Nanobody mutations against a DUF1572 domain-containing protein

The starting design is a nanobody that lies across a largely helical face of a DUF1572 domain-containing protein from the Bacteroidota/Chlorobiota group. Nothing here is measured in a lab: the structures are modelled, and each effect is judged from a computed assessment of the interface.

Target sequence: MKNISALFIRHLDDLHKEISSYKNEKDIWKLTGDISNTPGNLCLHICGNLNFFIGNLIGNNGYVRYRDREFSDKNVSRARLLNLINETKNSVADILDKLNDEDFHKIYPDDRFGEKSTFAYIL

Starting nanobody: QVQLQESGGGLVQPGGSLRLSCAASGDIFTIMPMGWYRQSPGKQRELVATILAGVLRIHVYSVKGRFTISRENAKNAWYLQMNSLKPEDTGVYYCHAELLYTEDSWGQGTQVTVSS

This is the structural model for those sequences.
Amino acid sequence: MKNISALFIRHLDDLHKEISSYKNEKDIWKLTGDISNTPGNLCLHICGNLNFFIGNLIGNNGYVRYRDREFSDKNVSRARLLNLINETKNSVADILDKLNDEDFHKIYPDDRFGEKSTFAYIL
Amino acid sequence: QVQLQESGGGLVQPGGSLRLSCAASGDIFTIMPMGWYRQSPGKQRELVATILAGVLRIHVYSVKGRFTISRENAKNAWYLQMNSLKPEDTGVYYCHAELLYTEDSWGQGTQVTVSS
Repeated sequence: MKNISALFIRHLDDLHKEISSYKNEKDIWKLTGDISNTPGNLCLHICGNLNFFIGNLIGNNGYVRYRDREFSDKNVSRARLLNLINETKNSVADILDKLNDEDFHKIYPDDRFGEKSTFAYIL
Repeated sequence: QVQLQESGGGLVQPGGSLRLSCAASGDIFTIMPMGWYRQSPGKQRELVATILAGVLRIHVYSVKGRFTISRENAKNAWYLQMNSLKPEDTGVYYCHAELLYTEDSWGQGTQVTVSS
């Protein structure tokens, strides 16, 4: 498992760099070209996705995802977005780097999703 | 726009096997989840399995040991191998991708019927 978190961390680092690079903070919330999401909404969506699928489903950390808000929220400060990226990186690393091959075959009971837990399996 | 096309559904006896295929047209980034949901009559659509980054597979407990999600890296395609099928697996199976730049993409659905 030692290299799987690195893939996600690399993409989150690229996102952090992108969000940091805007000259004017308000440009984070502007549509350009044919892209249907602002950079800010893309950031919210990527972080929401990873916190749900890795944080909640694998790590059982209780993350509640408001997926519609990932696309509808606007004007979140750059500082909050960068902090969200860093928190997401820490969660991904903590959860995935602590797993071993045997842990991926275990069932993690969680009655917040009924009696069933998501089975994780690494190829 | 990414469009998803399922194939491989059908009628099968209990204990049988099916392989569902999903082909995507357009860009799908490998860190976004891609997978399968199902909807039984009168019930909500539910997650069956999803894969992140082509390697991290998440399956619901009810399909443990019976279903396996997989991806072909070069083909924008993923599969659901369904073994030891049971009547309760009957439903419409939808392939699904979360997309980096827009709303999720869903296939049209393929019927799986497990009956004697």

Numbering runs sequentially along each chain, without an antibody numbering scheme. CDR2 covers a hydrophobic patch made of target Ile4, Phe8, Phe53, Ile54 and Ile58, and reaches the strand containing target Phe119. CDR1 sits beside it, against target His11, Asn49 and Phe53. In CDR3, binder Leu100 and Tyr101 rest on target Leu42, while binder Glu98, Glu103 and Asp104 form salt bridges with target Arg65 or Arg67. This design is the first baseline, meaning the best so far, against which a candidate is compared.

1. I58P/L99N gives a predicted loss. In the baseline, binder Ile58 lies against target Phe53 and Ile58, and the backbone of binder Leu99 hydrogen-bonds to target His45. The candidate has no reliable modelled pose, so its contacts are unknown. Proline restricts the backbone and offers less hydrophobic reach, which could matter, but Asn99 may contribute too.

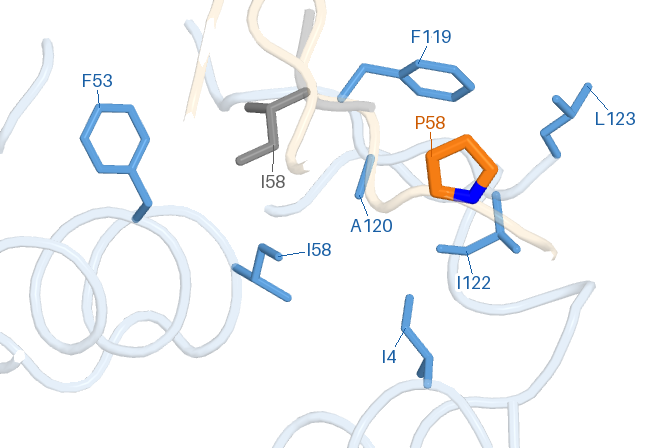
I58P, laid onto the earlier design's pose near target Phe53, Ile58 and Ile122, with the old side chain gray, the new one orange and target residues blue. These views use one predicted model apiece and draw its polar contacts as dashes; the discussion ignores those that don't recur across predictions.

2. With V55F/I58Y, predicted binding is reduced. Binder Val55 normally touches target Ile4, and binder Ile58 sits on the hydrophobic patch. Both become aromatic, and the candidate cannot be placed with confidence. Crowding is a plausible cause, though it could arise at either position.

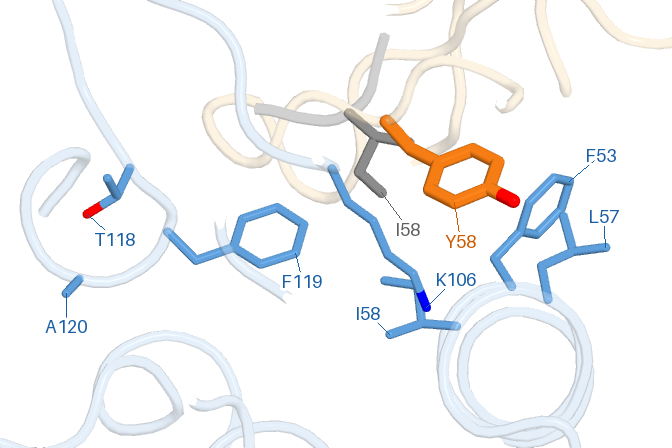
I58Y with target Phe53, Leu57, Ile58 and Phe119.

3. V55F/E98Q is computed to be unfavorable, again without a dependable pose. Binder Glu98 hydrogen-bonds to target Asn49 and pairs with target Arg65 in the baseline. Glutamine can still hydrogen-bond but has no charge for a salt bridge. That may explain the result, as may the bulk of Phe55 where valine met target Ile4.

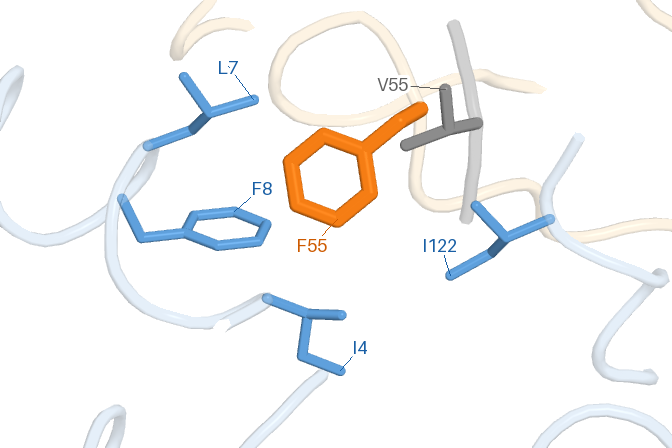
V55F with target Ile4, Leu7, Phe8 and Ile122.

4. E98D/D104G leaves predicted binding essentially unchanged, and the baseline stays. Binder Asp98 keeps the hydrogen bond to target Asn49, adds one to His45 and switches its salt bridge from Arg65 to Arg67. Meanwhile, binder Gly104 only grazes target Arg67, and binder Glu103 loses its bridge to it. The acid at 98 may compensate, suggesting some freedom in which residue meets that arginine.

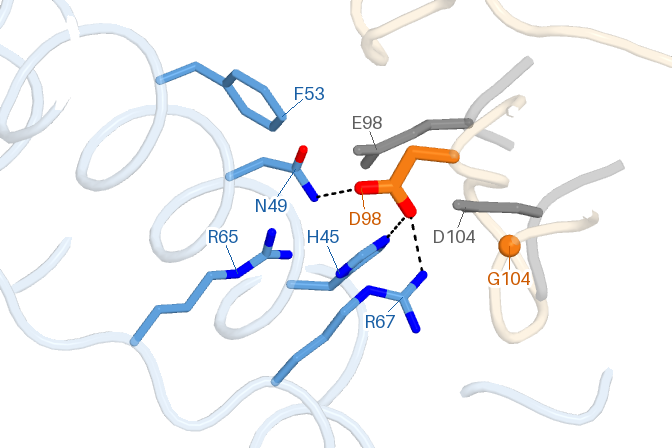
E98D and D104G with target His45, Asn49, Arg65 and Arg67.

5. P33N/R57K brings a large predicted gain and becomes the baseline. Binder Pro33 simply rested against target Asn49 and Phe53, whereas Asn33 keeps the Phe53 contact and hydrogen-bonds to Asn49. Binder Arg57 touched target Leu123; Lys57 instead lies along Ser117 and Phe119, with backbone hydrogen bonds to the backbones of Thr118 and Ala120. Binder Glu98 also gains a salt bridge to target Arg67, while binder Ile31 leaves target His11. Strand-like pairing and a satisfied amide could both help hold the nanobody in place, and their contributions cannot be separated.

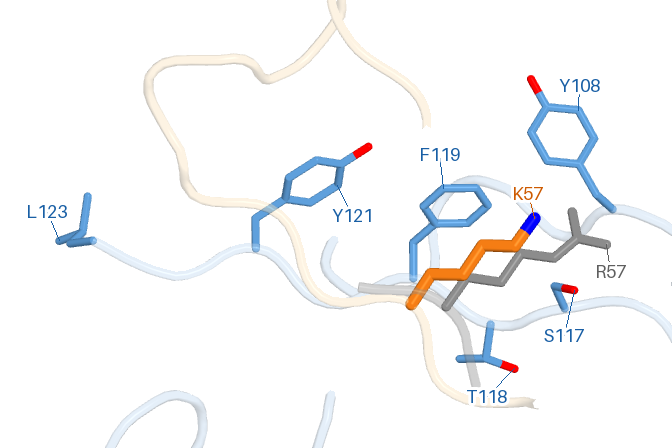
R57K with target Ser117, Thr118, Phe119 and Leu123.

6. Predicted binding is much weaker with L56M/L100I. Binder Met56 settles against target Ile58, Leu96 and Phe104, in a region Leu56 only brushes in this baseline. However, binder Leu100 was well seated on target Leu42 and Ile46, and Ile100 makes only glancing contacts. Branching closer to the backbone may suit that spot poorly, although a cost from methionine cannot be excluded.

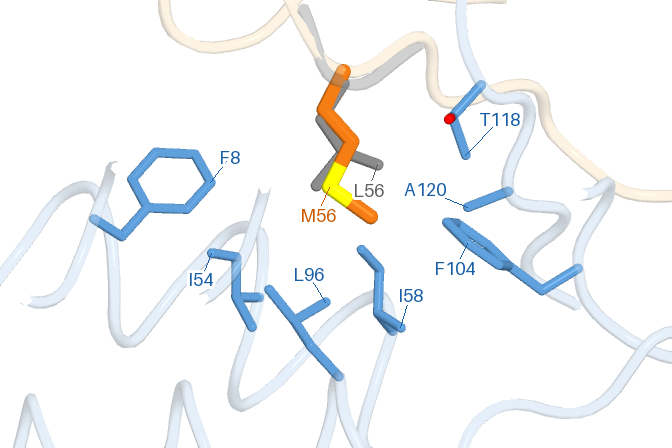
L56M with target Phe8, Ile58, Leu96 and Phe104.

7. A53M/V55I is predicted to improve binding, and both mutations join the baseline. Binder Met53 keeps alanine's contact with target Phe8 and extends to Leu50. At binder position 55, valine touched target Ile4 and Leu7, while isoleucine touches Leu7 and Phe8. Binder Leu52 also gains target Leu50 and Phe53, and binder Leu56 gains Phe8. Fuller coverage of the hydrophobic patch probably outweighs what is given up, including the hydrogen bond from binder Glu98 to target Asn49.

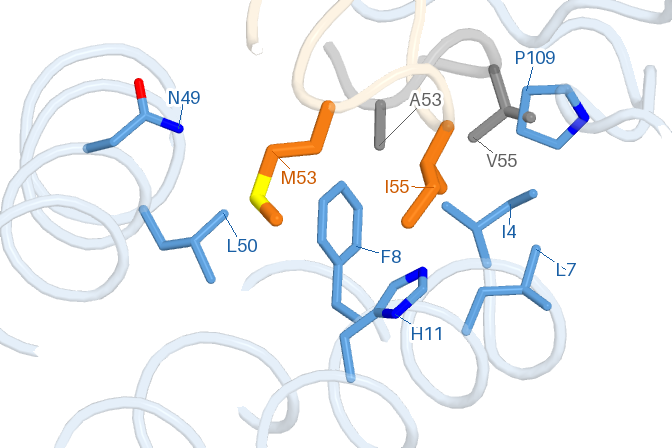
V55I and A53M with target Ile4, Leu7, Phe8 and Leu50.

8. I55W/E98N produces a large predicted loss. No trustworthy pose emerges to compare with the baseline, where binder Ile55 fits against target Leu7 and Phe8 and binder Glu98 bridges target Arg65 and Arg67. As in candidate 3, a large ring at 55 arrives with a neutral residue at 98, so crowding and lost charge both remain possible causes.

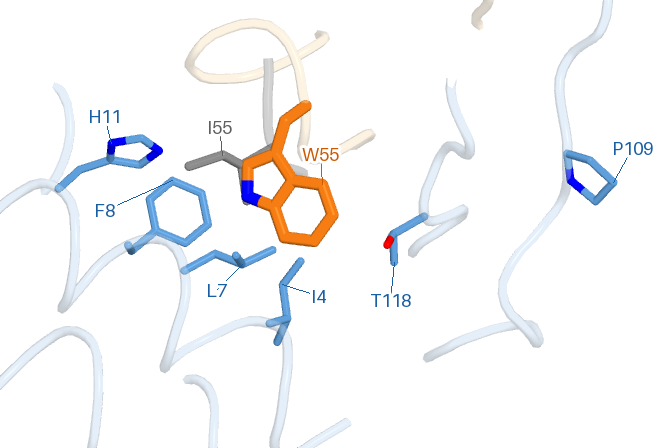
I55W with target Ile4, Leu7, Phe8 and His11.

9. For N33E/L99M, predicted binding is sharply reduced. Binder Glu33 touches target Phe53 but lacks asparagine's hydrogen bond to Asn49, while binder Met99 preserves the backbone bond to target His45. Binder Ile58 also loses target Phe53, and binder Asp104 loses its bridge to Arg67. A carboxylate beside an aromatic patch may be costly to shield from water, making position 33 the likelier source.

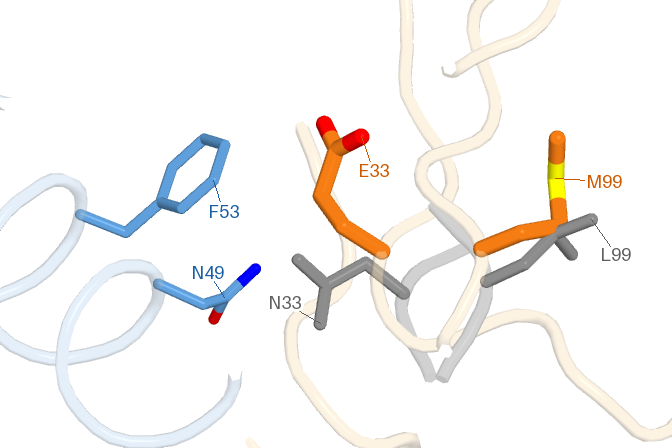
L99M and N33E with target Asn49 and Phe53.

10. N33T/K57N is computed to be strongly unfavorable. Binder Thr33 still hydrogen-bonds to target Asn49 and adds contact with Phe53. Binder Asn57, though, trades lysine's backbone bonds with target Thr118 and Ala120 for pairing with Tyr121, and binder Ile58 comes off target Phe53. This suggests that CDR2 has slipped along the target strand into a poorer alignment.

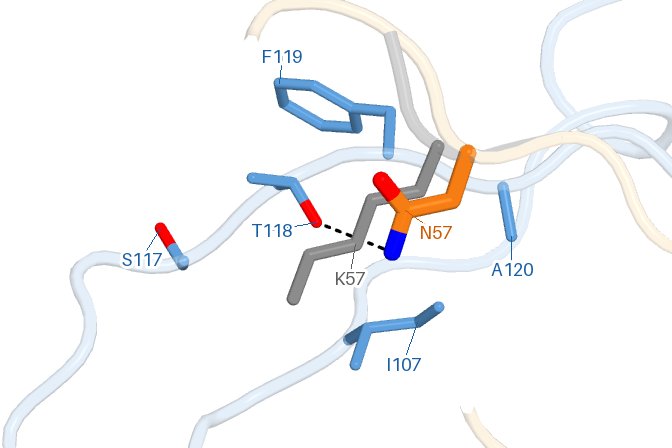
K57N with target Ser117, Thr118, Phe119 and Ala120.

11. M53A/K57R restores the starting residues at both positions and is predicted to impair binding. Binder Ala53 keeps target Phe8 but falls short of Leu50, and binder Leu52 loses target Phe53. Binder Arg57 rests on target Phe119 and retains the backbone bond to Ala120 but not to Thr118. Since the charge is the same, thinner packing and less complete pairing are the likelier explanations.

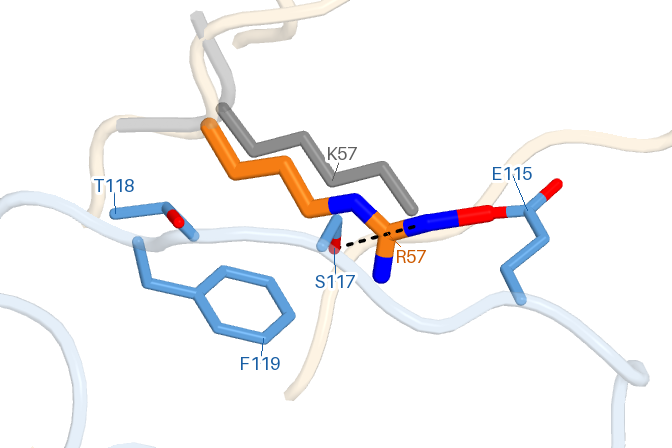
K57R with target Glu115, Ser117, Thr118 and Phe119.

12. Predicted binding is weaker with I58L/D104V. Binder Leu58 still meets target Phe53 and Ile58 but exchanges Ile122 for Ala120. Binder Val104 cannot replace aspartate's salt bridge and hardly reaches target Arg67. Candidate 4 tolerated losing this acid alongside a change at 98, so the cost here may depend on context or come from leucine's different shape.

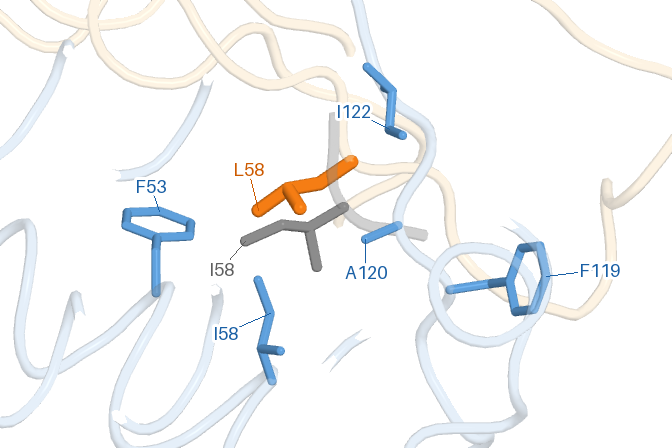
I58L with target Phe53, Ile58, Ala120 and Ile122.

13. L52F/D104R causes a large predicted loss. Binder Phe52 keeps leucine's contacts with target Phe8, Leu50, Phe53 and Ile54 and adds Asn49. Binder Arg104 puts a positive charge next to target Arg67, where aspartate formed a salt bridge. Repulsion is the most obvious inference, though the larger ring at 52 could also strain the fit.

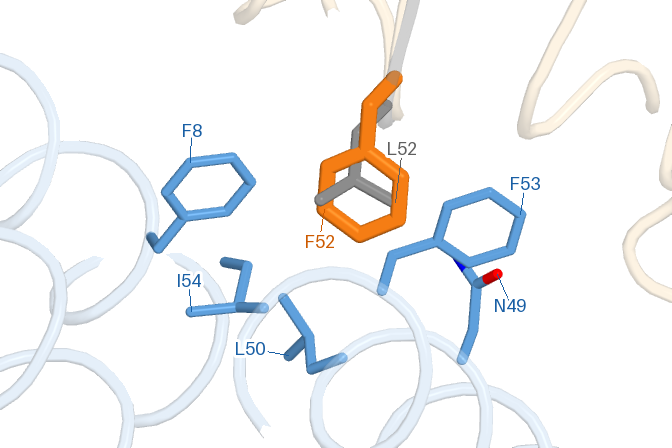
L52F with target Phe8, Asn49, Leu50, Phe53 and Ile54.

14. M32H/E98M is predicted to impair binding severely. Binder Met32 lay against target His45 and Asn49, whereas His32 only skims Ile46. Binder Met98 does touch target His45 and Asn49, but glutamate's salt bridges to Arg65 and Arg67 are gone. Nonpolar contact at 98 seems a poor substitute for charge pairing, and the looser fit at 32 may add to the cost.

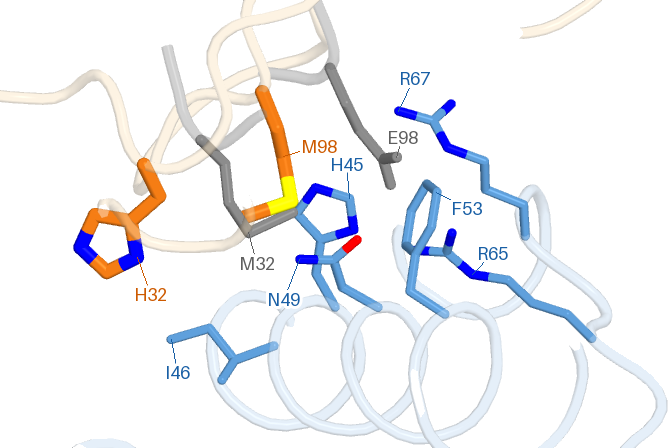
E98M and M32H with target His45, Asn49, Arg65 and Arg67.

15. With M32G/G54S, predicted binding falls steeply. Glycine at binder position 32 gives up methionine's contacts with target His45 and Asn49, and binder Met53 loses target Leu50. Binder Ser54 offers only a faint touch on target Glu115, where Gly54 had no stable contact. The gap left at 32 probably matters, and serine may also alter the CDR2 turn.

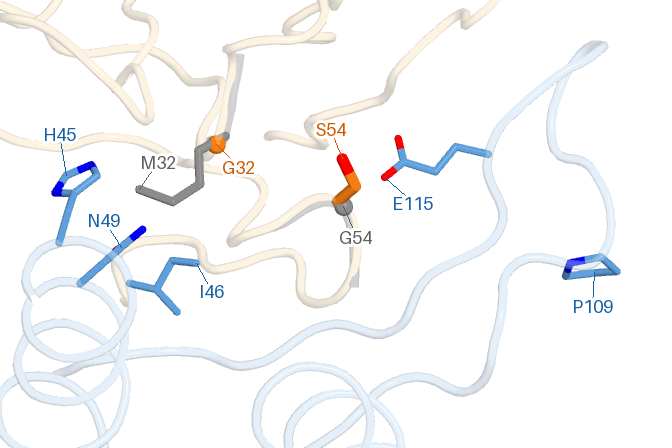
M32G and G54S with target His45, Asn49 and Glu115.

16. L56A/L99Y comes out as a large predicted loss. In this baseline, binder Leu56 spans target Phe8, Phe104, Thr118 and Ala120, and alanine retains only Phe8. Binder Tyr99 keeps the backbone hydrogen bond to target His45. The visible damage is therefore at 56, where leucine appears to fill the space between the helical patch and the strand.

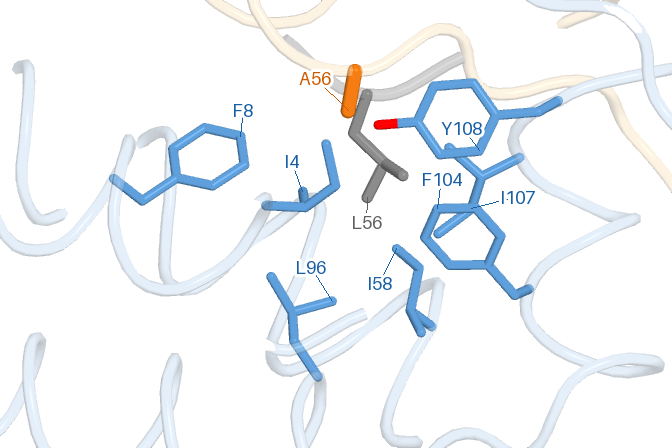
L56A with target Phe8, Ile58, Leu96 and Phe104.

17. Predicted binding is greatly reduced by G54R/Y101L. Binder Arg54, like glycine, finds no lasting partner on the target. Binder Tyr101 covered target Ile35, Asn37 and Leu42, while Leu101 is left with a backbone hydrogen bond to Asn37. The broad ring probably suits this loop surface better, though replacing glycine may carry its own cost.

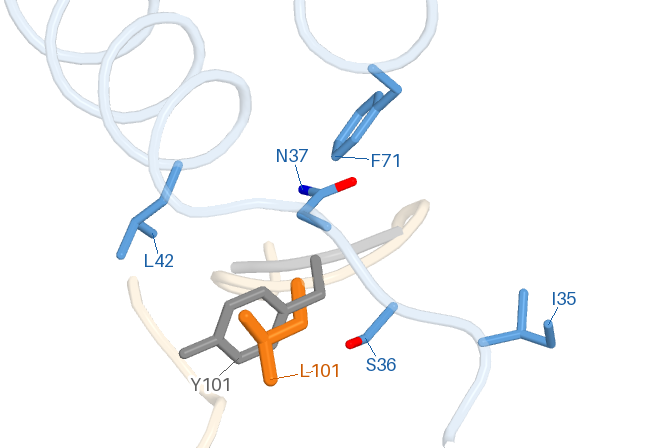
Y101L with target Ile35, Ser36, Asn37 and Leu42.

18. G54R/I58N is also computed to be strongly unfavorable, and its placement on the target is uncertain. Binder Gly54 had no stable contact to lose, but binder Ile58 was nestled against target Phe53, Ile58 and Ile122. A polar amide would be a poor match there. Because the previous candidate also carries G54R, asparagine cannot be assigned the whole effect.

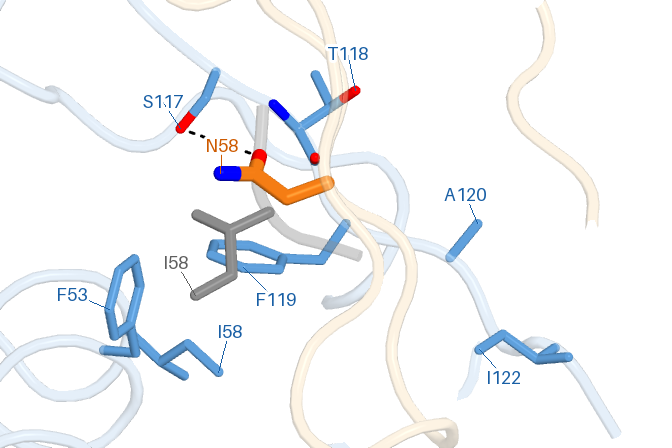
I58N with target Phe53, Ile58, Ala120 and Ile122.

19. G54A/T102G yields a predicted loss. Binder position 54 stays clear of the target, and binder Gly102 grazes target Arg67 and Phe71 much as threonine did, so these contacts do not explain the result. Elsewhere, binder Tyr101 loses target Leu42 and binder Lys64 approaches the like-charged target Lys106, hinting at an indirect shift through loop shape.

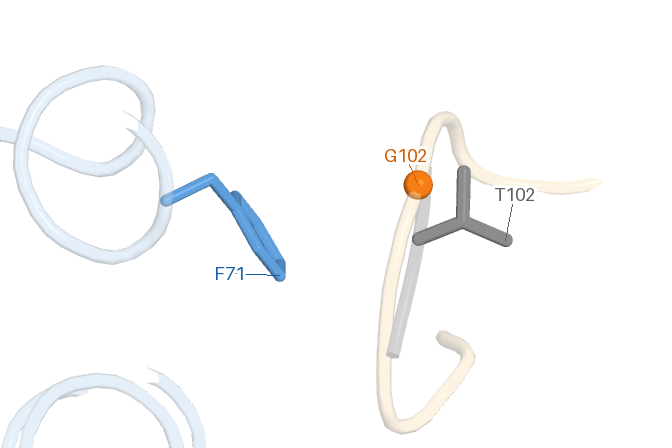
T102G with target Phe71.

The best design overall is candidate 7, which carries P33N/A53M/V55I/R57K. Its modelled interface is confident, and its predicted binding is much stronger than that of the start.

Final nanobody: QVQLQESGGGLVQPGGSLRLSCAASGDIFTIMNMGWYRQSPGKQRELVATILMGILKIHVYSVKGRFTISRENAKNAWYLQMNSLKPEDTGVYYCHAELLYTEDSWGQGTQVTVSS

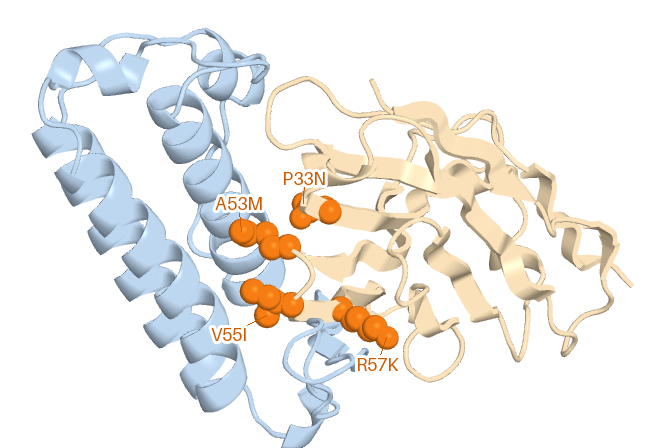
The whole final complex, with the target pale blue, the binder pale orange and side chains that differ from the start as orange spheres.

Because the mutations come in pairs, the preferences at single positions are inferences. The predictions favor a CDR2 that covers the hydrophobic patch with medium-sized aliphatic side chains. Binder Leu52, Met53, Ile55, Leu56 and Ile58 together engage target Leu7, Phe8, Leu50, Phe53, Ile54, Ile58 and Phe104. Alongside them, binder Lys57, His59 and Tyr61 pair backbone to backbone with target Thr118, Ala120 and Ile122. Lysine at 57 accompanies the preferred alignment, and glycine is the safest choice at 54.

Around target His45 and Asn49, the predictions favor methionine at binder position 32 and the neutral hydrogen-bonding asparagine at 33. CDR3 does best with Leu100 and Tyr101 against target Leu42 and its neighboring loop, and with acids facing target Arg65 and Arg67. Position 98 accepts glutamate or, in the one setting tried, aspartate, while binder Glu103 and Asp104 add support.

The changes to avoid, on these predictions, are aromatic bulk at binder positions 52, 55 or 58, proline or a polar residue at 58, and trimming the side chains at 32, 53, 56 or 101. Among the charges, avoid an acid at 33, a neutral residue at 98 and a positive one at 104.